User: The target is small ribosomal subunit protein uS11m, from leotiomyceta.

Target sequence: MTSVPTDEEINLVTSRYREEEQRHHLHIYATKHNTHVTLTKPNRDALISVSCGNIGFRKAGRGTYDAAYQLAAYVMSRIQDQGLLTQIKRLEIVYRGFGPGREAATKVLMGSEGRNIRNKIIKLTDATRLKFGGTRSPAPRRLG

Starting binder: DEEIDETLEIIIVKEGENYFFFVIHKEGDRETVEVYEVPEEDAEEGLIAAFLIFLEFERELRRQQ

A model of the two together, with the target as the first chain:
């Protein structure tokens, strides 16, 4: 633990960001079987929503790091080609799941493909529900 | 036992020539906040570190289960 901020400092930061909160969201849904990337407006309406299957990967290939990397790069190019860079002022990255697409999409965001969106990122959130709804409990015992 | 949500958020705030990364970890009713001050020239390295924290989050949670 590096330092413990005061309650006053915490409240100042979080309240300020809540009040200025008109941000787009980039959802990275990464399971071991597939990756899905969704860009939404502040009101949560989708602007881009694509999966590895949508860009040509099939079956087990959809759950690979390479498929997810290409998907995230495709989304970055779509953002640029559709002129969305001027609309996106503040961006939150929302992670769901722990499949290989999590790392792949992150690499794209940190690489050359994400260079025009990177400075807009102001929040990272993990929304994975590991114990209640995000991941199934350990597989039920098989009766056989 | 109730399954309890555990969340990780990182908020990035620019004030002047510095970035502040607030790393907020909530587990049930417990909340911890760590603050890192990063000069603007190191902002990209700070963001990379924040992403790495998120990439390791699964490993930490799986060890707790």
């Amino acid at each position: 633990m590096t330092s413990v901020p005061t309650d006053e400092e915490i409240n100042l930061v979080t309240s300020r960001y809540r009040e200025e909160e008109q941000r787009h969201h980039l959802h990275i849904y990464a399971t071991k079987h597939n990756t899905h990337v969704t860009l939404t407006k502040p009101n949560r309406d989708a602007l881009i929503s694509v999966s590895c299957g949508n860009i040509g990967f099939r079956k087990a290939g959809r759950g690979t790091y390479d498929a997810a990397y290409q998907l995230a790069a495709y989304v970055m190019s779509r953002i640029q080609d559709q002129g969305l860079l001027t609309q996106i002022k503040r961006l939150e990255i929302v992670y769901r799941g722990f499949g290989p697409g999590r790392e792949a999409a992150t690499k794209v965001l940190m690489g050359s493909e994400g260079r025009n969106i990177r400075n807009k990122i102001i929040k990272l959130t993990d929304a994975t529900r590991l114990k209640f709804g995000g991941t199934r409990s350990p597989a039920p015992r098989r009766l056989g | 036992d109730e399954e309890i949500d555990e969340t990780l958020e990182i908020i990035i705030v620019k004030e002047g020539e510095n970035y502040f990364f607030f790393v907020i970890h909530k587990e049930g009713d417990r909340e911890t906040v760590e603050v890192y001050e990063v000069p603007e020239e190191d902002a990209e390295e700070g963001l990379i570190a924040a992403f790495l924290i998120f990439l390791e989050f699964e490993r930490e949670l799986r060890r707790q289960q």

However plausible, the structures and binding effects here are predictions, not measurements.

Identify the impact of E to G at position 58 on this binder's binding strength.

Model: Predicted binding strength increases, making this candidate the incumbent, the design that new replacements build on. In the binder's helix, E58 rests against target F98, whereas glycine only grazes target F98 and R102. Binder R59 gains a salt bridge to target E103, so removing the side chain may let the helix settle better.

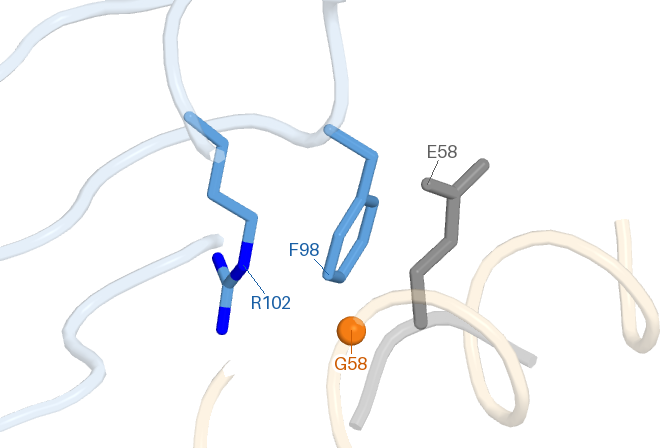
E to G at position 58 beside target F98 and R102, with the old side chain gray, the new orange and target residues blue. These views use one predicted model apiece and draw its polar contacts as dashes; the discussion ignores those that don't recur across predictions.

User: Can I order L to P at position 47 without worrying about losing binding?

Model: No, predicted binding drops sharply. Leucine lies against target R118 and I121, while proline keeps only R118. The pose shifts, and binder I11 loses target K123. Proline probably distorts the helix.

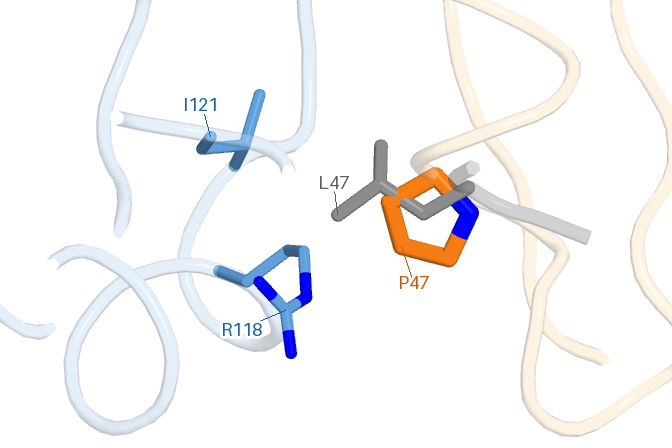
L to P at position 47, with target R118 and I121.

User: Is binding gained or reduced with L to Q at position 8 and E to Q at position 37?

Model: Neither; it is predicted to stay about level, so the incumbent stands. On the binder's first strand, position 8 keeps its backbone hydrogen bond to target D126, which needs no particular side chain. On the third strand, position 37 still brushes target M1 and now also E9.

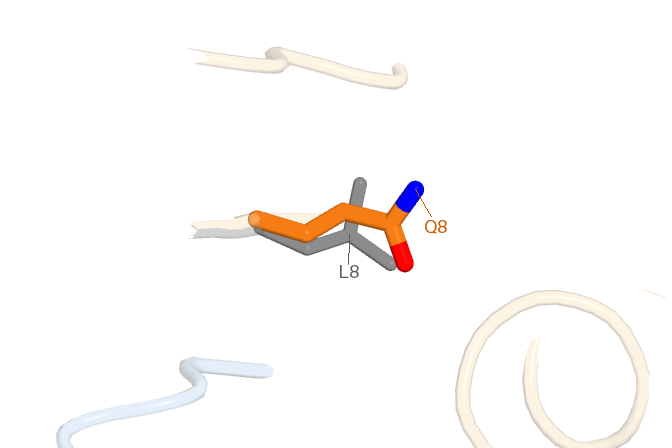
L to Q at position 8, with no target residue near enough to draw.

User: What is the impact of I to Y at position 10?

Model: Computed binding strength decreases greatly. Both residues sit against target L124 and pair with its backbone, so the contacts don't explain the loss. The larger ring may fit poorly on this strand.

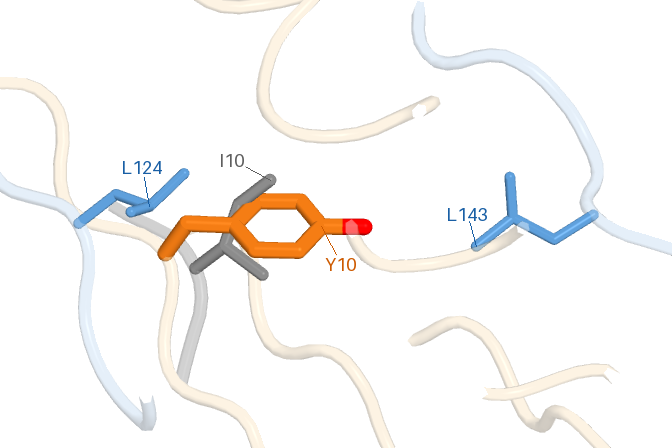
I to Y at position 10, with target L124 and L143.

User: Can I safely order I to H at position 12 with E to Y at position 31?

Model: No, binding is expected to fall steeply. Binder I12 has both side-chain contact and a backbone hydrogen bond with target I122, while binder E31 has no stable partner. The candidate cannot be placed reliably, so its contacts are unknown. Losing the hydrophobic isoleucine is a plausible cause, but neither replacement is isolated.

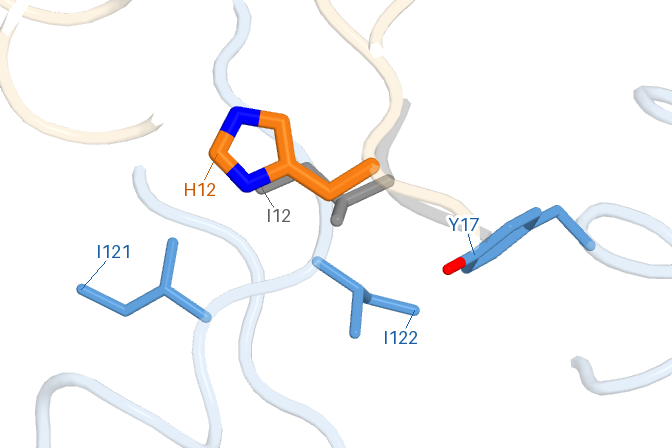
I to H at position 12, with target Y17, I121 and I122.

User: Is binding gained or reduced with G to I at position 58?

Model: Greatly reduced, in the prediction. Isoleucine presses against target F98 and R102, which glycine hardly reaches. Since glutamate also trails glycine, this spot seems to have little room for a side chain.

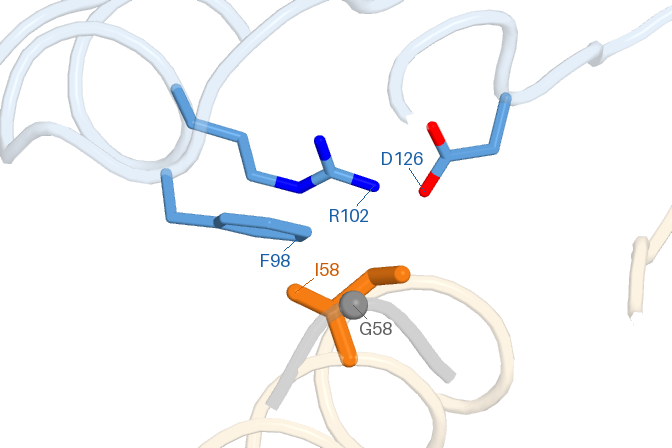
G to I at position 58, with target F98, R102 and D126.

User: Identify the impact of Q to L at position 65.

Model: Predicted binding strength is essentially unaffected. At the binder's tail, leucine turns glancing contact with target F98 and L130 into closer hydrophobic contact, but without evident benefit, so glutamine stays.

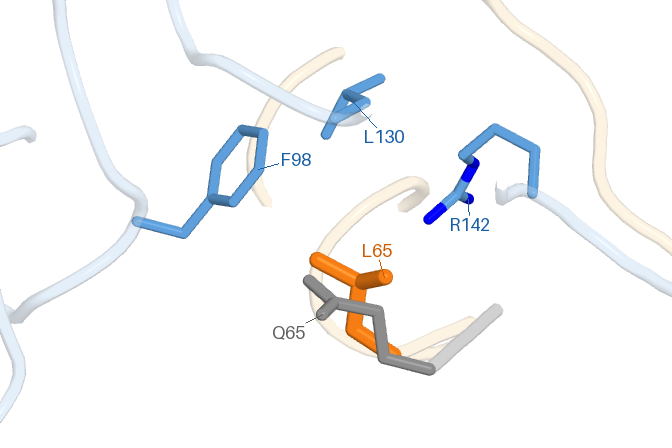
Q to L at position 65, with target F98, L130 and R142.

User: Can I order I to E at position 4 without losing binding?

Model: Yes, modelled binding holds about steady, though the incumbent remains. This loop residue trades faint contact with target T128 and R129 for faint contact with L130, suggesting a peripheral role.

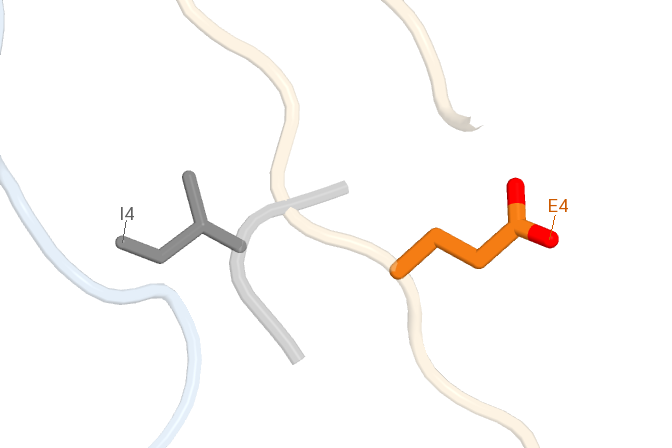
I to E at position 4, with the old binder overlaid on the new pose and no target residue near enough to draw.

User: Is binding gained or reduced with L to A at position 61?

Model: Neither; the prediction hardly moves, and leucine stays. Alanine still reaches target F98 from the helix, so the extra bulk appears dispensable.

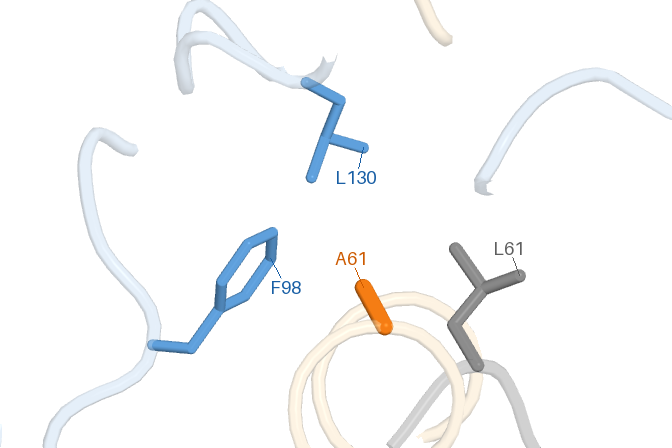
L to A at position 61, with target F98 and L130.

User: How does E to R at position 34 affect binding strength?

Model: It is predicted to increase, and this candidate becomes the incumbent. Glutamate, on the third strand, has no lasting target contact. Arginine lies along target T2 and S3 and hydrogen-bonds to T2, including its backbone. Its reach and hydrogen-bond donors probably suit this end of the target. Elsewhere, binder I12 gains contact with target I121, although binder E37 comes near the similarly charged target E9.

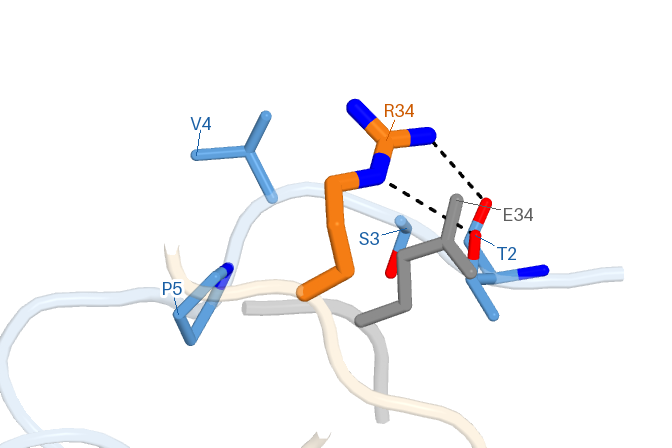
E to R at position 34, with target T2, S3, V4 and P5.

User: Can I order E to W at position 3 with G to I at position 58 and keep binding?

Model: No, predicted binding drops heavily. Loop position 3 exchanges a salt bridge to target R129 for contact with target L130 and T135, while isoleucine meets target R102. The isoleucine is damaging alone and may be enough to explain this; tryptophan's share is unknown.

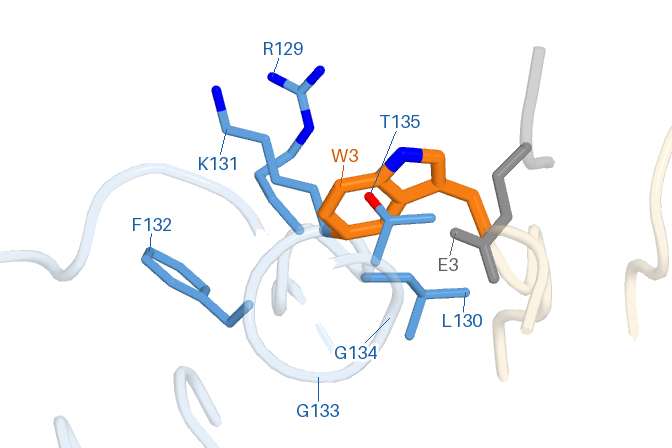
E to W at position 3, with target R129 through T135.

User: Is binding gained or reduced with E to D at position 15?

Model: Reduced, by the prediction. Both first-strand residues touch target L12, but other contacts disappear: binder I12 with target I121, binder F20 with target E9, and binder R34's hydrogen bond to the target T2 backbone. The cost may therefore be indirect.

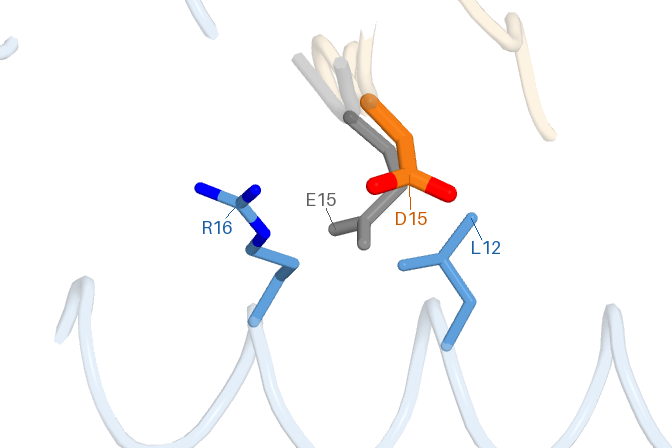
E to D at position 15, with target L12 and R16.

User: Identify the impact of Y to F at position 36 with F to M at position 54.

Model: Computed binding strength increases, and both replacements enter the incumbent. Position 36 stays against target T2. In the helix, methionine keeps phenylalanine's contacts with target Y95, L124, T125 and D126 and adds a backbone hydrogen bond to target R102, which binder L55 now also touches. A flexible hydrophobic chain may fit better here, but neither replacement can take the credit alone.

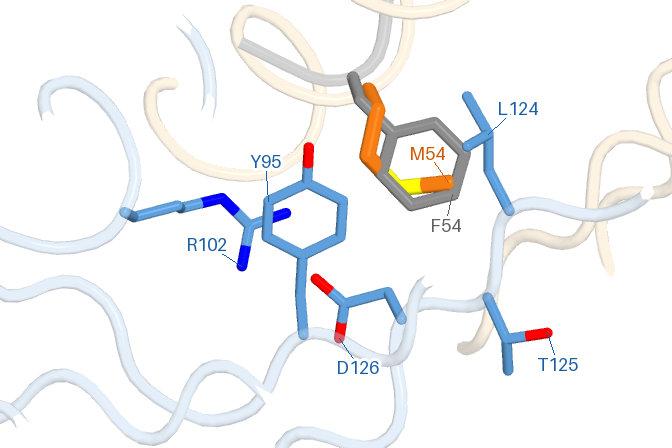
F to M at position 54, with target Y95, R102, L124, T125 and D126.

User: Can I order E to D at both positions 15 and 44 without losing binding?

Model: Yes, binding is expected to hold roughly steady, leaving the incumbent in place. Position 15 keeps target L12, while helix position 44 goes from a salt bridge with target R118 to marginal contact. These contacts don't explain why binder D15 is tolerated here yet costly in the previous incumbent.

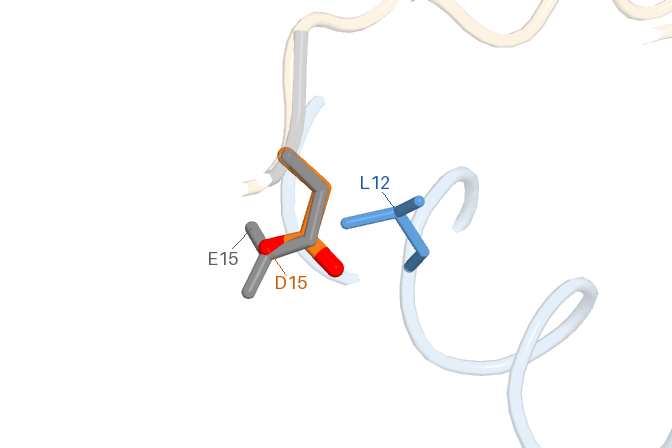
E to D at position 15, with target L12.

User: Is binding gained or reduced with V to I at position 33?

Model: Neither; predicted binding is much the same, so valine stays. Both branched side chains rest on target P5 from the third strand, and the added carbon finds no new partner.

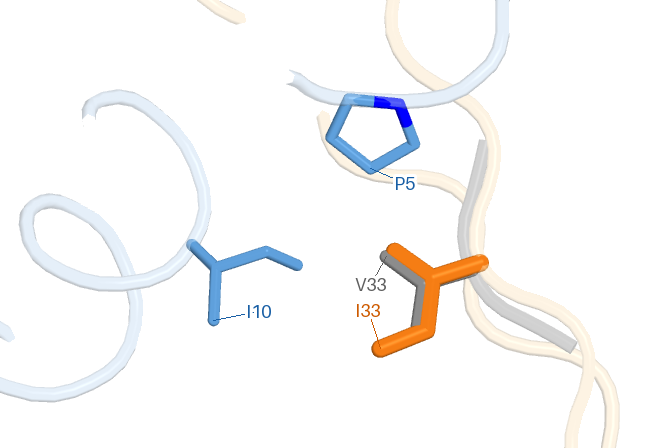
V to I at position 33, with target P5 and I10.

User: What is the impact of D to K at position 1 with L to F at position 55?

Model: Modelled binding strength decreases. Position 1 loses its faint contact with target K131. Phenylalanine keeps leucine's partners, target R102, E103 and T106. Binder L47 gains target M110 and binder F51 gains target Y95, but binder R59 loses its salt bridge to target E103. The ring may disturb that pairing, though its effect is not isolated.

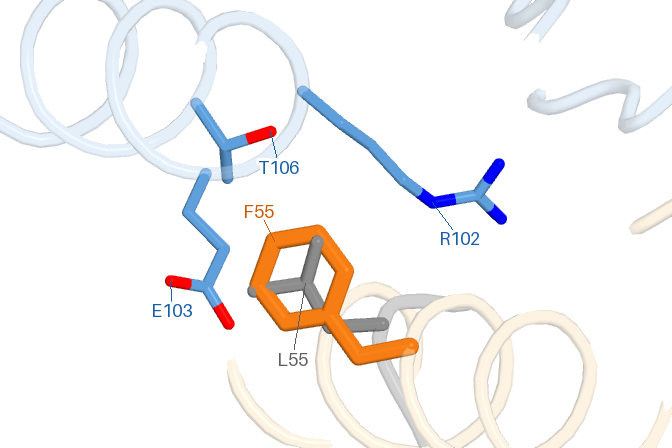
L to F at position 55, with target R102, E103 and T106.

User: Can I safely order E to L at position 2 with F to Y at position 51?

Model: No, binding is predicted to drop. Loop position 2 merely skims target F132 instead of R129. Binder F51 nestles among target T106, L109, M110, I121 and L124, whereas tyrosine keeps only T106. Binder L55 loses target E103 and T106, and binder R59 loses its salt bridge, although binder L47 and Q65 gain target M110 and L130, respectively. A hydroxyl probably suits this greasy pocket poorly, but the paired replacement leaves that uncertain.

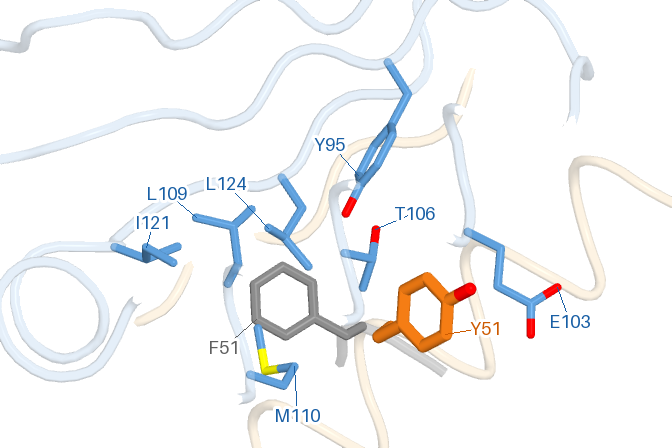
F to Y at position 51, with target Y95, E103, T106, L109, M110, I121 and L124.

User: Is binding gained or reduced with E to D at position 44 alone?

Model: Neither; computed binding is about unchanged, and glutamate stays. Aspartate keeps the salt bridge to target R118 here, so either acid seems to serve.

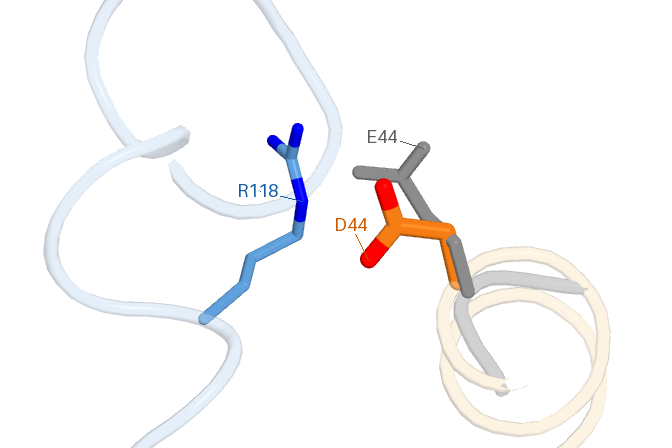
E to D at position 44, with target R118.

User: Which design comes out best, and what does this target want from a binder?

Model: The best carries E to G at position 58, E to R at position 34, Y to F at position 36 and F to M at position 54. It is predicted to bind far better than the start, with a confidently modelled interface.

Final binder: DEEIDETLEIIIVKEGENYFFFVIHKEGDRETVRVFEVPEEDAEEGLIAAFLIMLEFGRELRRQQ

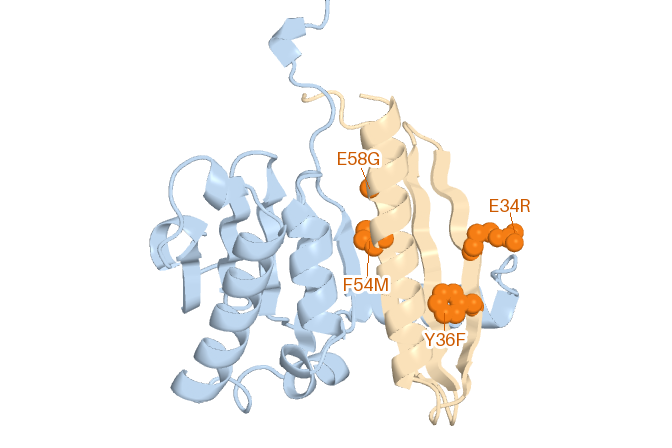
The final complex, with the target pale blue, the binder pale orange and side chains that differ from the start as orange spheres.

The predictions favor a first strand whose positions 8, 10 and 12 pair with the backbone of target D126, L124 and I122, with isoleucine retained at 10 and 12. On the third strand, they favor a long hydrogen-bond donor, arginine, at 34 beside target T2, with a branched hydrophobic residue at 33 against target P5.

On the helix, they favor hydrophobic side chains at 47, 51, 54 and 55, though binder M54 is supported only together with F36. Glycine is preferred at 58, next to the salt bridge from binder R59 to target E103. Positions 4, 8, 37, 44, 61 and 65 tolerate the replacements tried.

They argue against proline at 47, tyrosine at 10 and bulk at 58, while aspartate at 15 is a risk that depends on context. Histidine at 12, tyrosine at 51 and phenylalanine at 55 also look best avoided, though the evidence for each comes only from paired replacements.